# Side-chain replacements in a nanobody against a glutathione transferase

The target is a glutathione transferase from Pentapetalae.

Target sequence: MELKVYADRMSQPSRAVIIFCKVNGINFEEIKVDLSKRQQLSAEFKEINPMRQVPTIVDGRFKLFESHAILIYLASAFPGVADHWYPADVTRRAKIHSVLDWHHSNLRRGAATFILNTVLGAALGLPMKPQVAAEAEKILSLSLSKIESIWLKGNGRFLLGGLQPSIADLSLVCEIMQLEFLDEKDRSRVLGPHKKVQQWIEDTRNATKPHFDEAHKILYKAKTKFQVQRTLQANSEREESSMRKALPSKM

Starting nanobody, numbered sequentially along the chain: QVQLQESGGGLVQAGGSLRLSCAASGSLLRNNLMGWYRQAPGKEREFVATISLGGSTDYADSVKGRFTISRDNAKNTVYLQMNSLKPEDTAVYYCAVIDWDEDAPFLVHVYWGQGTQVTVSS

Predicted structure:
């Protein structure tokens, strides 16, 4: 049975799935769906996933989307995946689902909105109202605080007191890695107060090396390119013009 | 990709009305805004109004109560109804479409129309 993973590594849920497969020795073909070129809108991809989103897997005739569902499937359907990723113990498994269900409405909502506001405000001057931006940062900061106080307490290195990571750790850490795209001032402000979160990211990186770094290489390259462009644009706007520029579709 | 065609500009006396239209060709990502910006001679392009796929609107303070943005999702067309026009509204009006993927919000795509002139005489 040949597993295909339709993904773009610029997408945080795609990175979670790719890292999971590699760290667990799951063989797969990575098929790039380039979001910067809007390839998710192609007729070919629509036939694979009518929601036109990544990641998407095809395992023989079985097609599945939604990264949390994909991680659960991969942890359950493939041999050699250690129990800690998706424990057979019912109470432990239920708590992992609680974290996964919490993710979308809290951590992702805060992080994605905050990042979008930064990009739209900095590059396009679009009014994401100051109140919306402040609320997004508040939701993000509260989410990071809850991760620390509720799920990273005690002697464990991972969520829910774990000594080894689960799919919840990978999903949430990959979400937080999107904050690498922020300039250093903003990233330090948001993450700096959360020492346990910072250590947890490092522990998750180490537990999944070298695959974590390999999957995130594209994000670090994009961060560097964006920071150079912002510096040049800021100097030009101060000296000559206030005219706004559109962000390129392939950041 | 996405191409935008504006129409409906022209010359109008103060207090009058105009209706701008902008049709988008091509597919949009599900997270998108359609909207209007304007640029008066010698000034920078400024925000006028946006509307999301779900109908959420936002307006510049200078046009609130006078301008109404709407969209027809079946035709991928955005409209700007401009009432109680003032000489200060004189500008080239640009249609904009902005879309992005929620899982990679830093990959924002922006498409601009060619602009349509609105002139409000006193």
């Amino acid at each position: 049975m040949e597993l295909k993973v339709y993904a773009d590594r610029m997408s945080q849920p795609s990175r979670a799935v790719i890292i999971f497969c590699k760290v667990n020795g799951i063989n797969f073909e990575e098929i790039k769906v380039d979001l910067s070129k809007r390839q998710q809108l192609s007729a070919e991809f629509k036939e694979i996933n009518p929601m036109r989103q990544v990641p998407t897997i095809v395992d023989g005739r079985f097609k599945l989307f939604e990264s949390h569902a994909i991680l659960i499937y991969l942890a359950s359907a493939f041999p050699g995946v250690a129990d800690h990723w998706y424990p057979a113990d019912v109470t432990r498994r239920a708590k992992i689902h609680s974290v996964l269900d919490w993710h979308h409405s809290n951590l992702r909502r805060g992080a994605a909105t905050f990042i979008l506001n930064t990009v739209l405000g900095a590059a396009l001057g679009l009014p994401m109202k100051p109140q919306v931006a402040a609320e997004a940062e508040k939701i993000l900061s509260l989410s990071l605080s809850k991760i620390e106080s509720i799920w990273l307490k005690g002697n464990g290195r991972f969520l829910l007191g774990g000594l080894q990571p689960s799919i919840a750790d990978l999903s949430l850490v990959c979400e937080i890695m999107q904050l690498e795209f922020l300039d250093e001032k903003d990233r330090s402000r948001v993450l700096g107060p959360h020492k346990k979160v910072q250590q947890w990211i490092e522990d998750t990186r180490n537990a999944t090396k070298p695959h974590f770094d390999e999957a995130h290489k594209i994000l670090y390259k994009a961060k560097t390119k964006f920071q150079v462009q912002r510096t040049l644009q800021a100097n030009s706007e101060r000296e000559e013009s206030s005219m706004r520029k559109a962000l390129p579709s392939k950041m | 990709q996405v191409q935008l065609q504006e129409s409906g500009g022209g010359l109008v006396q103060a207090g009058g009305s105009l209706r701008l239209s902008c049709a988008a060709s091509g597919s949009l990502l599900r997270n998108n805004l359609m909207g209007w910006y304007r640029q008066a001679p010698g000034k920078e392009r400024e925000f006028v109004a946006t509307i999301s796929l779900g109908g959420s609107t936002d307006y510049a303070d200078s046009v609130k109560g006078r301008f109404t943005i709407s969209r027809d999702n079946a035709k991928n067309t955005v409209y700007l109804q401009m009432n109680s026009l003032k000489p200060e509204d004189t500008a080239v009006y640009y249609c904009a479409v902005i879309d992005w993927d929620e899982d990679a919000p830093f990959l924002v795509h922006v498409y601009w129309g060619q602009g349509t002139q609105v002139t409000v005489s006193s």

All structures and effects on binding described here are computed predictions, not laboratory measurements.

## A104L/F106V

The A104L/F106V variant ranks level with the starting design, which remains the incumbent. In the binder's CDR3, A104 only grazes target M10 and L35, whereas leucine packs against both. Shrinking F106 to valine keeps target I115 and F181 but trades M10, Q178 and L219 for V119 and F226. The pose shifts, and binder L107 also loses M10. Gains and losses may cancel, though neither replacement can be judged separately.

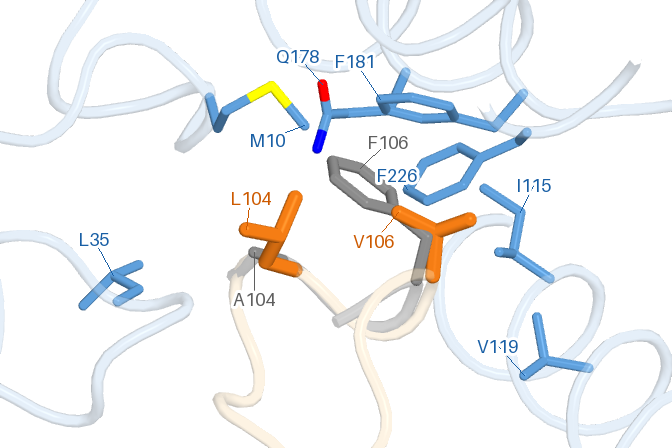
A104L/F106V near target M10, L35, I115 and F181, with old side chains in gray, new ones in orange and target residues in blue. Each close-up shows one of several predicted models, with close polar atoms joined by dashes; a bond that most other predictions lack is treated as absent in the text.

## P105R

P105R leaves predicted affinity essentially unchanged and is not kept. This CDR3 proline rests on target A112, and arginine reaches L116 as well, plausibly using its long hydrocarbon stem. As the pose adjusts, binder D101 gains packing on target L35 and a hydrogen bond to Q40, while binder I98 leaves target L126.

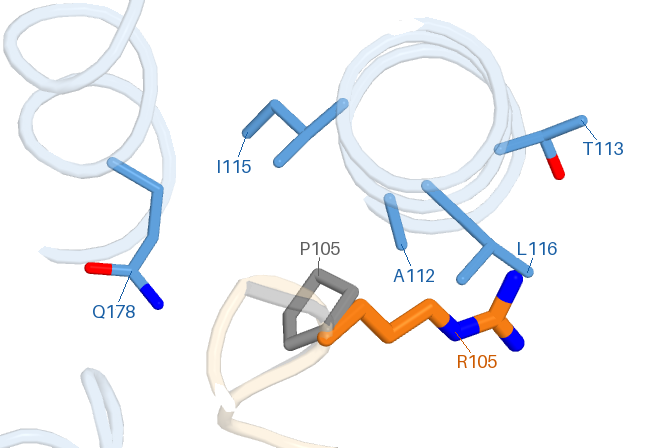
P105R beside target A112, L116 and Q178.

## D99P/Y111V

With D99P/Y111V the design ranks far worse, and the incumbent stands. Both CDR3 positions lie by target R38: D99 forms a salt bridge with it, and Y111 brushes it. The variant has no reliable pose to inspect. Removing the charge pair and constraining the loop with proline are plausible costs, but the valine could also contribute.

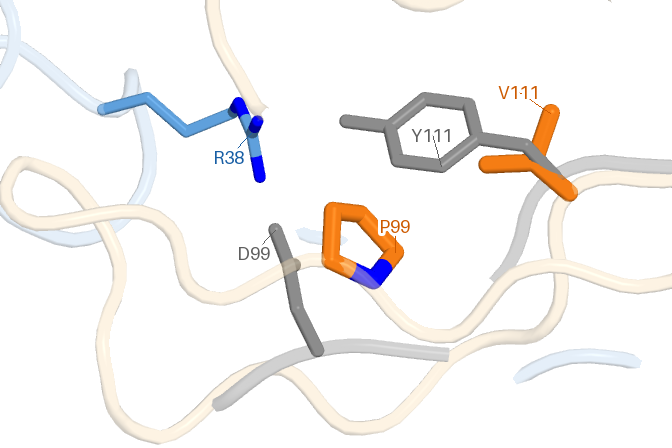
D99P/Y111V near target R38, with the variant overlaid on the earlier design's pose.

## D58L/L107R

D58L/L107R also ranks far lower and is dropped. D58, in CDR2, has no consistent target contact, while L107, in CDR3, packs against target M10 and L35. The model cannot place the variant with confidence. Putting a charge against those nonpolar side chains is the more obvious suspect, although the pair does not isolate it.

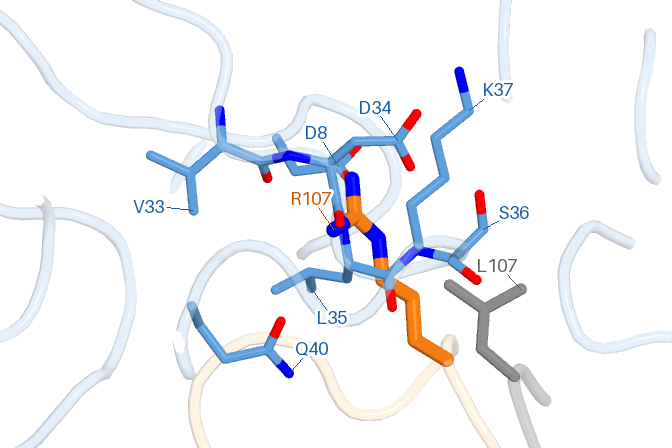
L107R near target D8, L35 and Q40, with the variant superimposed on the earlier design's pose.

## V108P

Predicted affinity increases with V108P, and this variant becomes the incumbent. The CDR3 valine packs on target L116 and L124. Proline keeps L116 and exchanges L124 for V119 and L120, while binder D58 comes to rest against target K129. The nonpolar ring suits this hydrophobic helical surface, and its restricted backbone may hold the loop in a favorable shape.

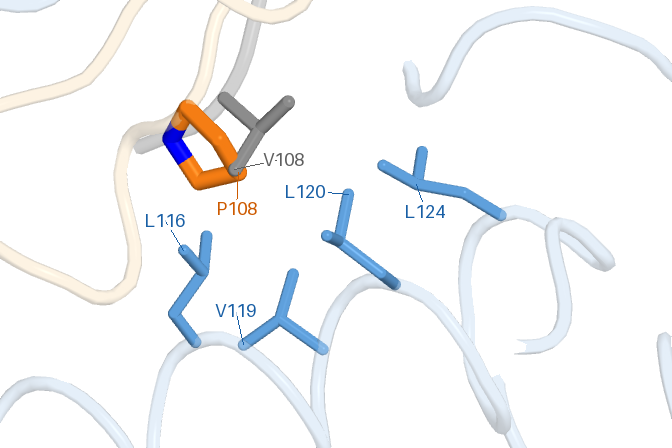
V108P against target L116, V119, L120 and L124.

## E102L

E102L is expected to hurt binding greatly and is rejected. At this CDR3 position, both glutamate and leucine make a backbone hydrogen bond to target Q12 and pack on R108 and A112. The pose moves, however. Binder P105, P108 and W112 lose target I115, V119 and L126, respectively, and new contacts with target P127, Q53 and L124 do not compensate. The local contacts leave the drop unexplained, but a negative charge probably suits the nearby target R108 and R109 better than a hydrocarbon does.

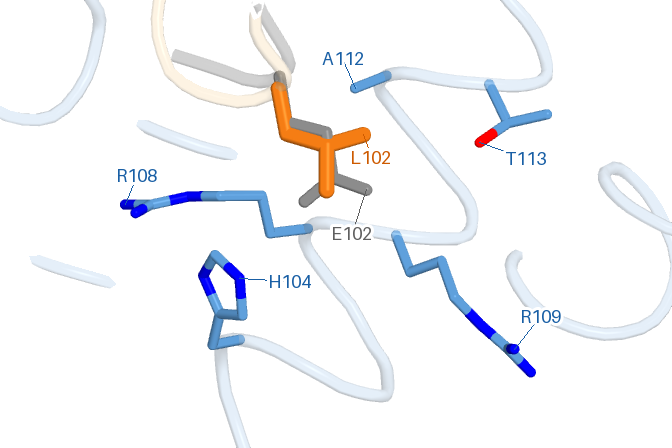
E102L beside target R108, R109 and A112.

## L29Y/E102T

The L29Y/E102T variant ranks far below the incumbent and is discarded. It replaces the CDR1 leucine that packs on target Q40 and L41, along with the same CDR3 glutamate. No dependable pose emerges. The result fits a need for negative charge at binder position 102, but the bulky tyrosine may be at fault too.

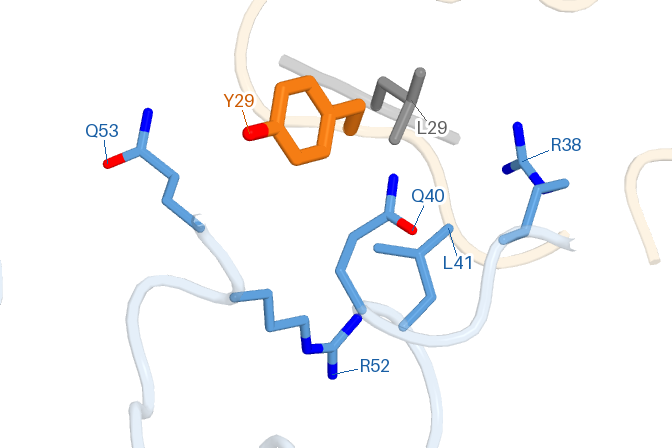
L29Y near target R38, Q40, L41 and Q53.

## L28I

L28I ranks lower, so leucine stays. This CDR1 residue makes only glancing contact with target R38, L41 and R52, and isoleucine retains just the light touch on R52. Binder P105 gains packing on target Q178. Such small changes explain little, though leucine's shape may help support CDR1.

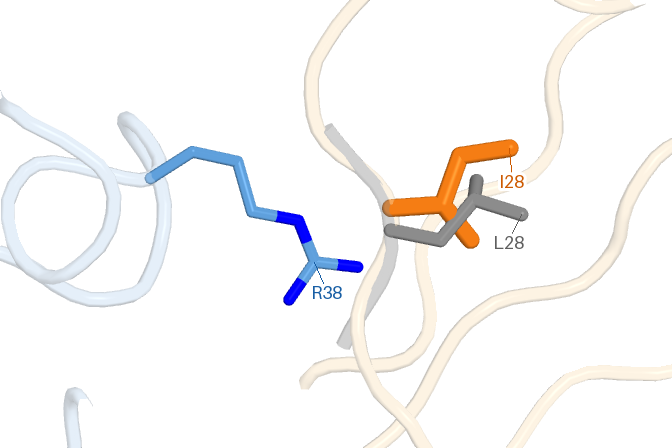
L28I near target R38.

## L28W

Predicted affinity decreases with L28W as well, and the incumbent is unchanged. Tryptophan packs properly on target R52, where leucine only skims R38, L41 and R52. Aromatic rings often sit well against arginine, yet the added contact brings no net benefit. Both results at this position suggest that leucine's fit within the loop matters more than reaching the target.

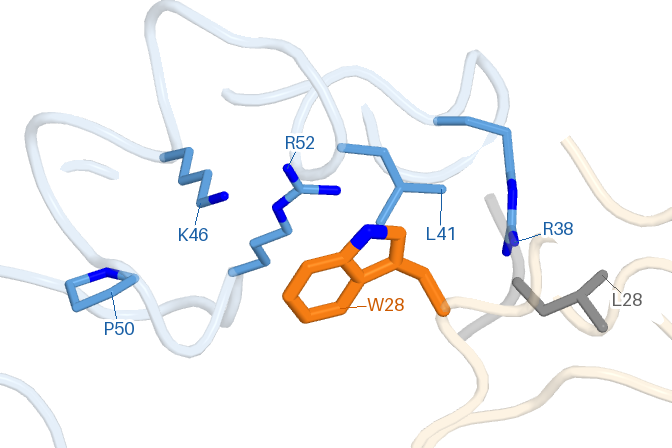
L28W near target R38, L41 and R52.

## Y59L/F106L

Y59L/F106L ranks higher and becomes the incumbent, with V108P carried along. In CDR2, Y59 hardly meets target K129, whereas L59 hydrogen-bonds to it through the backbone, and binder D58 loses its packing there. In CDR3, L106 keeps phenylalanine's contacts with target M10, I115, Q178 and F181, giving up L219. Binder A104 and P105 gain packing on target S11 and Q178, respectively.

The smaller leucine may let CDR3 settle more closely, or the CDR2 bond may supply the gain. The credit belongs to the pair.

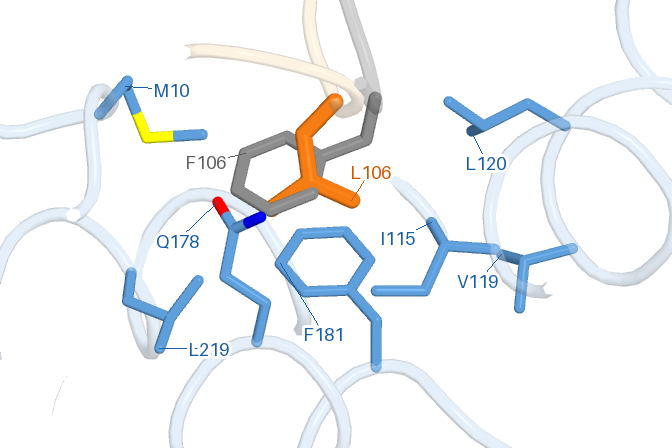
F106L among target M10, I115, Q178, F181 and L219.

## D101T

D101T is expected to hurt, and it is not retained. Aspartate and threonine both barely reach target Q53 from CDR3, so the differences lie elsewhere. Binder S27 loses its hydrogen bond to target R52, while binder R30 and W100 stop packing on target Q53 and A112, respectively. Binder D58 returns to target K129. The aspartate may help organize the loops even with little direct contact.

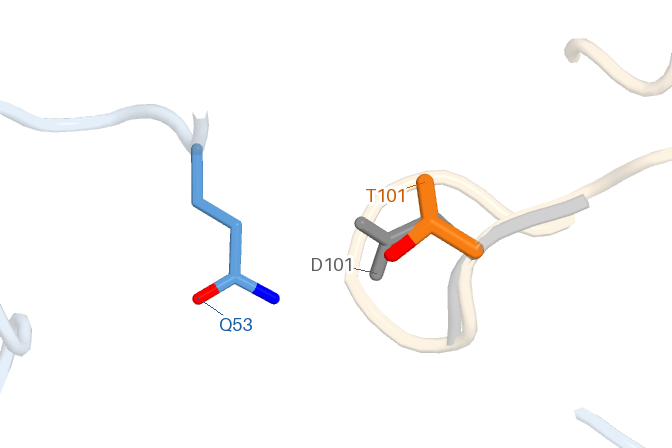
D101T beside target Q53.

## Y111D

The Y111D variant ranks worse and is set aside. In the incumbent, this CDR3 tyrosine hydrogen-bonds to target R38. Aspartate turns that into a salt bridge, and binder H109 gains a hydrogen bond to the backbone of target L35. However, binder S27 loses its bonds to target R38 and R52, and binder R30 comes away from target Q53. Since binder D99 already pairs with that R38, another acid may add little while unsettling the CDR1 contacts.

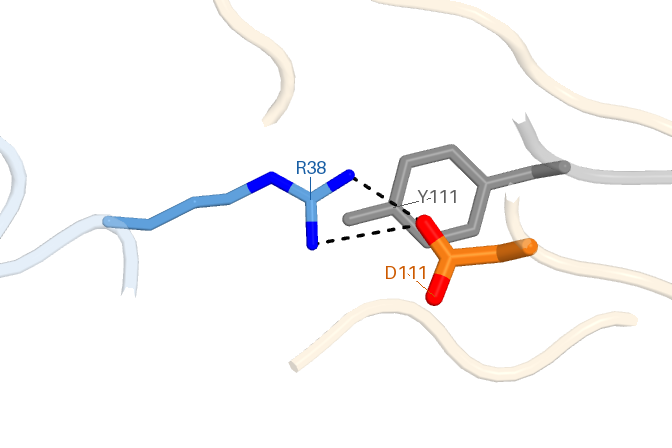
Y111D beside target R38.

## P105N

Predicted affinity decreases sharply with P105N, so proline stays. In the incumbent it packs on target A112 and Q178, but the asparagine variant yields no trustworthy pose. Arginine is tolerated here in the starting design, so rigidity alone is an unlikely explanation. Proline and arginine both offer a stretch of hydrocarbon for packing, which the short, polar asparagine largely lacks.

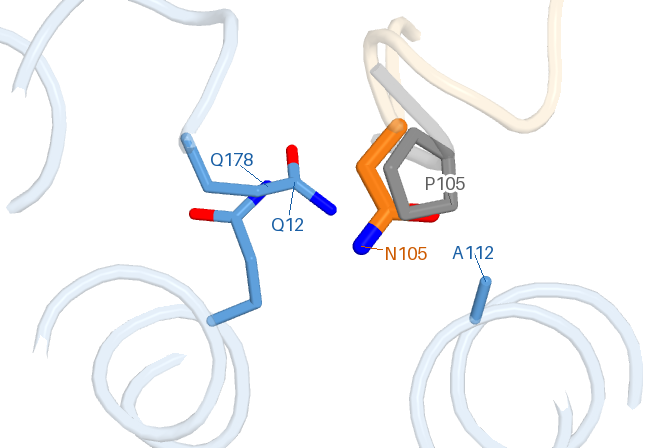
P105N near target Q12, A112 and Q178.

## L29G/L59Y

L29G/L59Y ranks below the incumbent and is not carried forward. Glycine removes CDR1's leucine packing on target Q40 and L41, leaving a faint touch on R38. Restoring tyrosine in CDR2 removes the backbone bond to target K129. Binder S27 and W100 also lose packing on target L41 and A112, respectively, although binder D58 regains target K129 and binder H109 bonds to the backbone of target L35. Each replacement gives up a contact, so either could account for the decline.

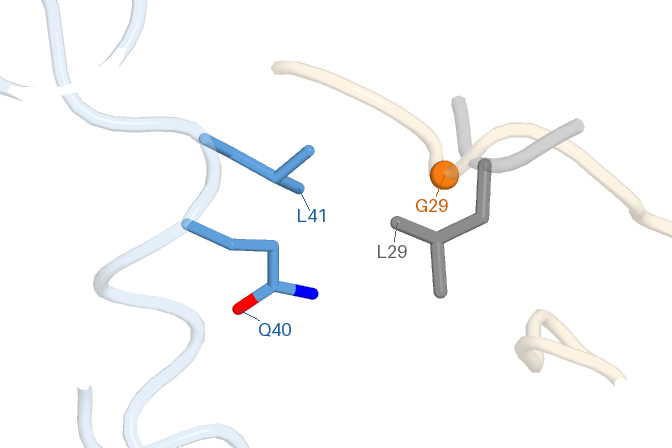
L29G beside target Q40 and L41.

## L106P

L106P ranks far worse, leaving the incumbent in place. Proline touches the same target residues as the CDR3 leucine: M10, I115, Q178 and F181. The losses appear in CDR1, where S27 leaves target L41 and R52, and R30 leaves target Q53. Because valine is tolerated here alongside A104L, small size may not be the whole problem. A proline directly after binder P105 could distort the loop and alter how the nanobody sits.

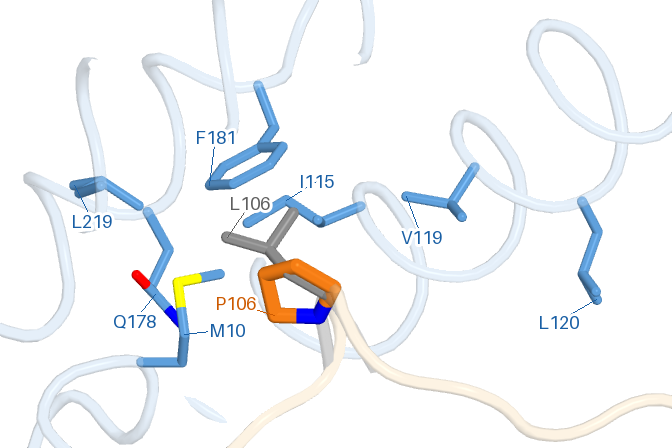
L106P among target M10, I115, Q178 and F181.

## I98L

I98L is expected to hurt binding and is not adopted. Isoleucine, near the start of CDR3, packs on target L126. Leucine keeps that contact and adds L120, but binder W100 loses target A112. Branching close to the backbone may help isoleucine position the rest of the loop.

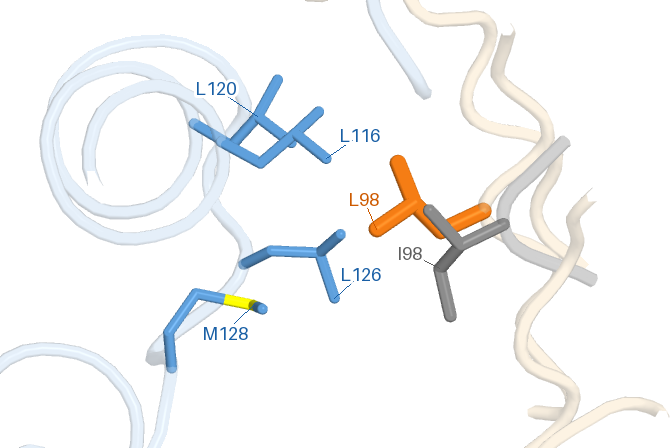
I98L near target L116, L120 and L126.

## The final design and what the target favors

The best design overall carries Y59L/F106L/V108P. It ranks far higher than the start, and its predicted interface is moderately confident.

Final sequence: QVQLQESGGGLVQAGGSLRLSCAASGSLLRNNLMGWYRQAPGKEREFVATISLGGSTDLADSVKGRFTISRDNAKNTVYLQMNSLKPEDTAVYYCAVIDWDEDAPLLPHVYWGQGTQVTVSS

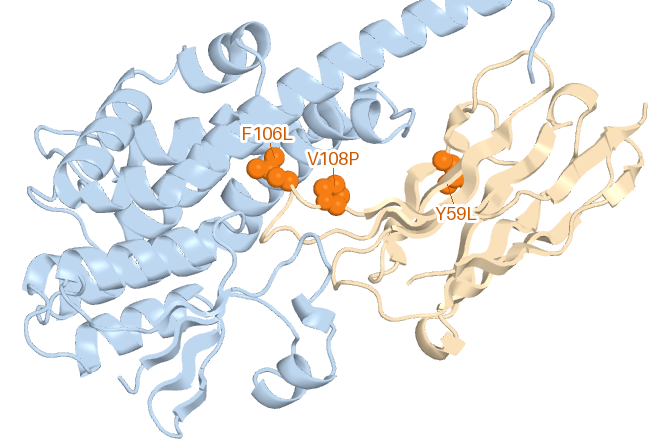
The final complex, with the target in pale blue, the binder in pale orange and side chains that differ from the start as orange spheres.

The predictions favor a CDR3 that covers the target's hydrophobic surface with well-fitted nonpolar side chains. Binder L106 sits among target M10, I115, Q178 and F181, and binder L107 covers target M10 and L35. Binder P108, the only replacement that helps when made alone, rests on target L116, L120 and L124. Binder I98, W100 and P105 extend this packing to target L126 and A112.

Around that surface, the predictions favor acids facing the target's arginines. In the final model, binder D99 pairs with target R38, binder E102 with target R109, and binder D103 with target R108. They also favor keeping binder D101, the tyrosine at binder position 111 that bonds to target R38, and the CDR1 leucines at 28 and 29, the latter against target Q40 and L41. Binder L59 adds a backbone bond to target K129, though its benefit is seen only together with F106L.

The clearest things to avoid in the binder are leucine in place of E102, asparagine at 105 and proline at 106. Paired replacements also argue, less firmly, against proline at 99 and arginine at 107. An extra contact or salt bridge is not enough to raise predicted affinity, so judge each replacement by how well the rest of the interface holds.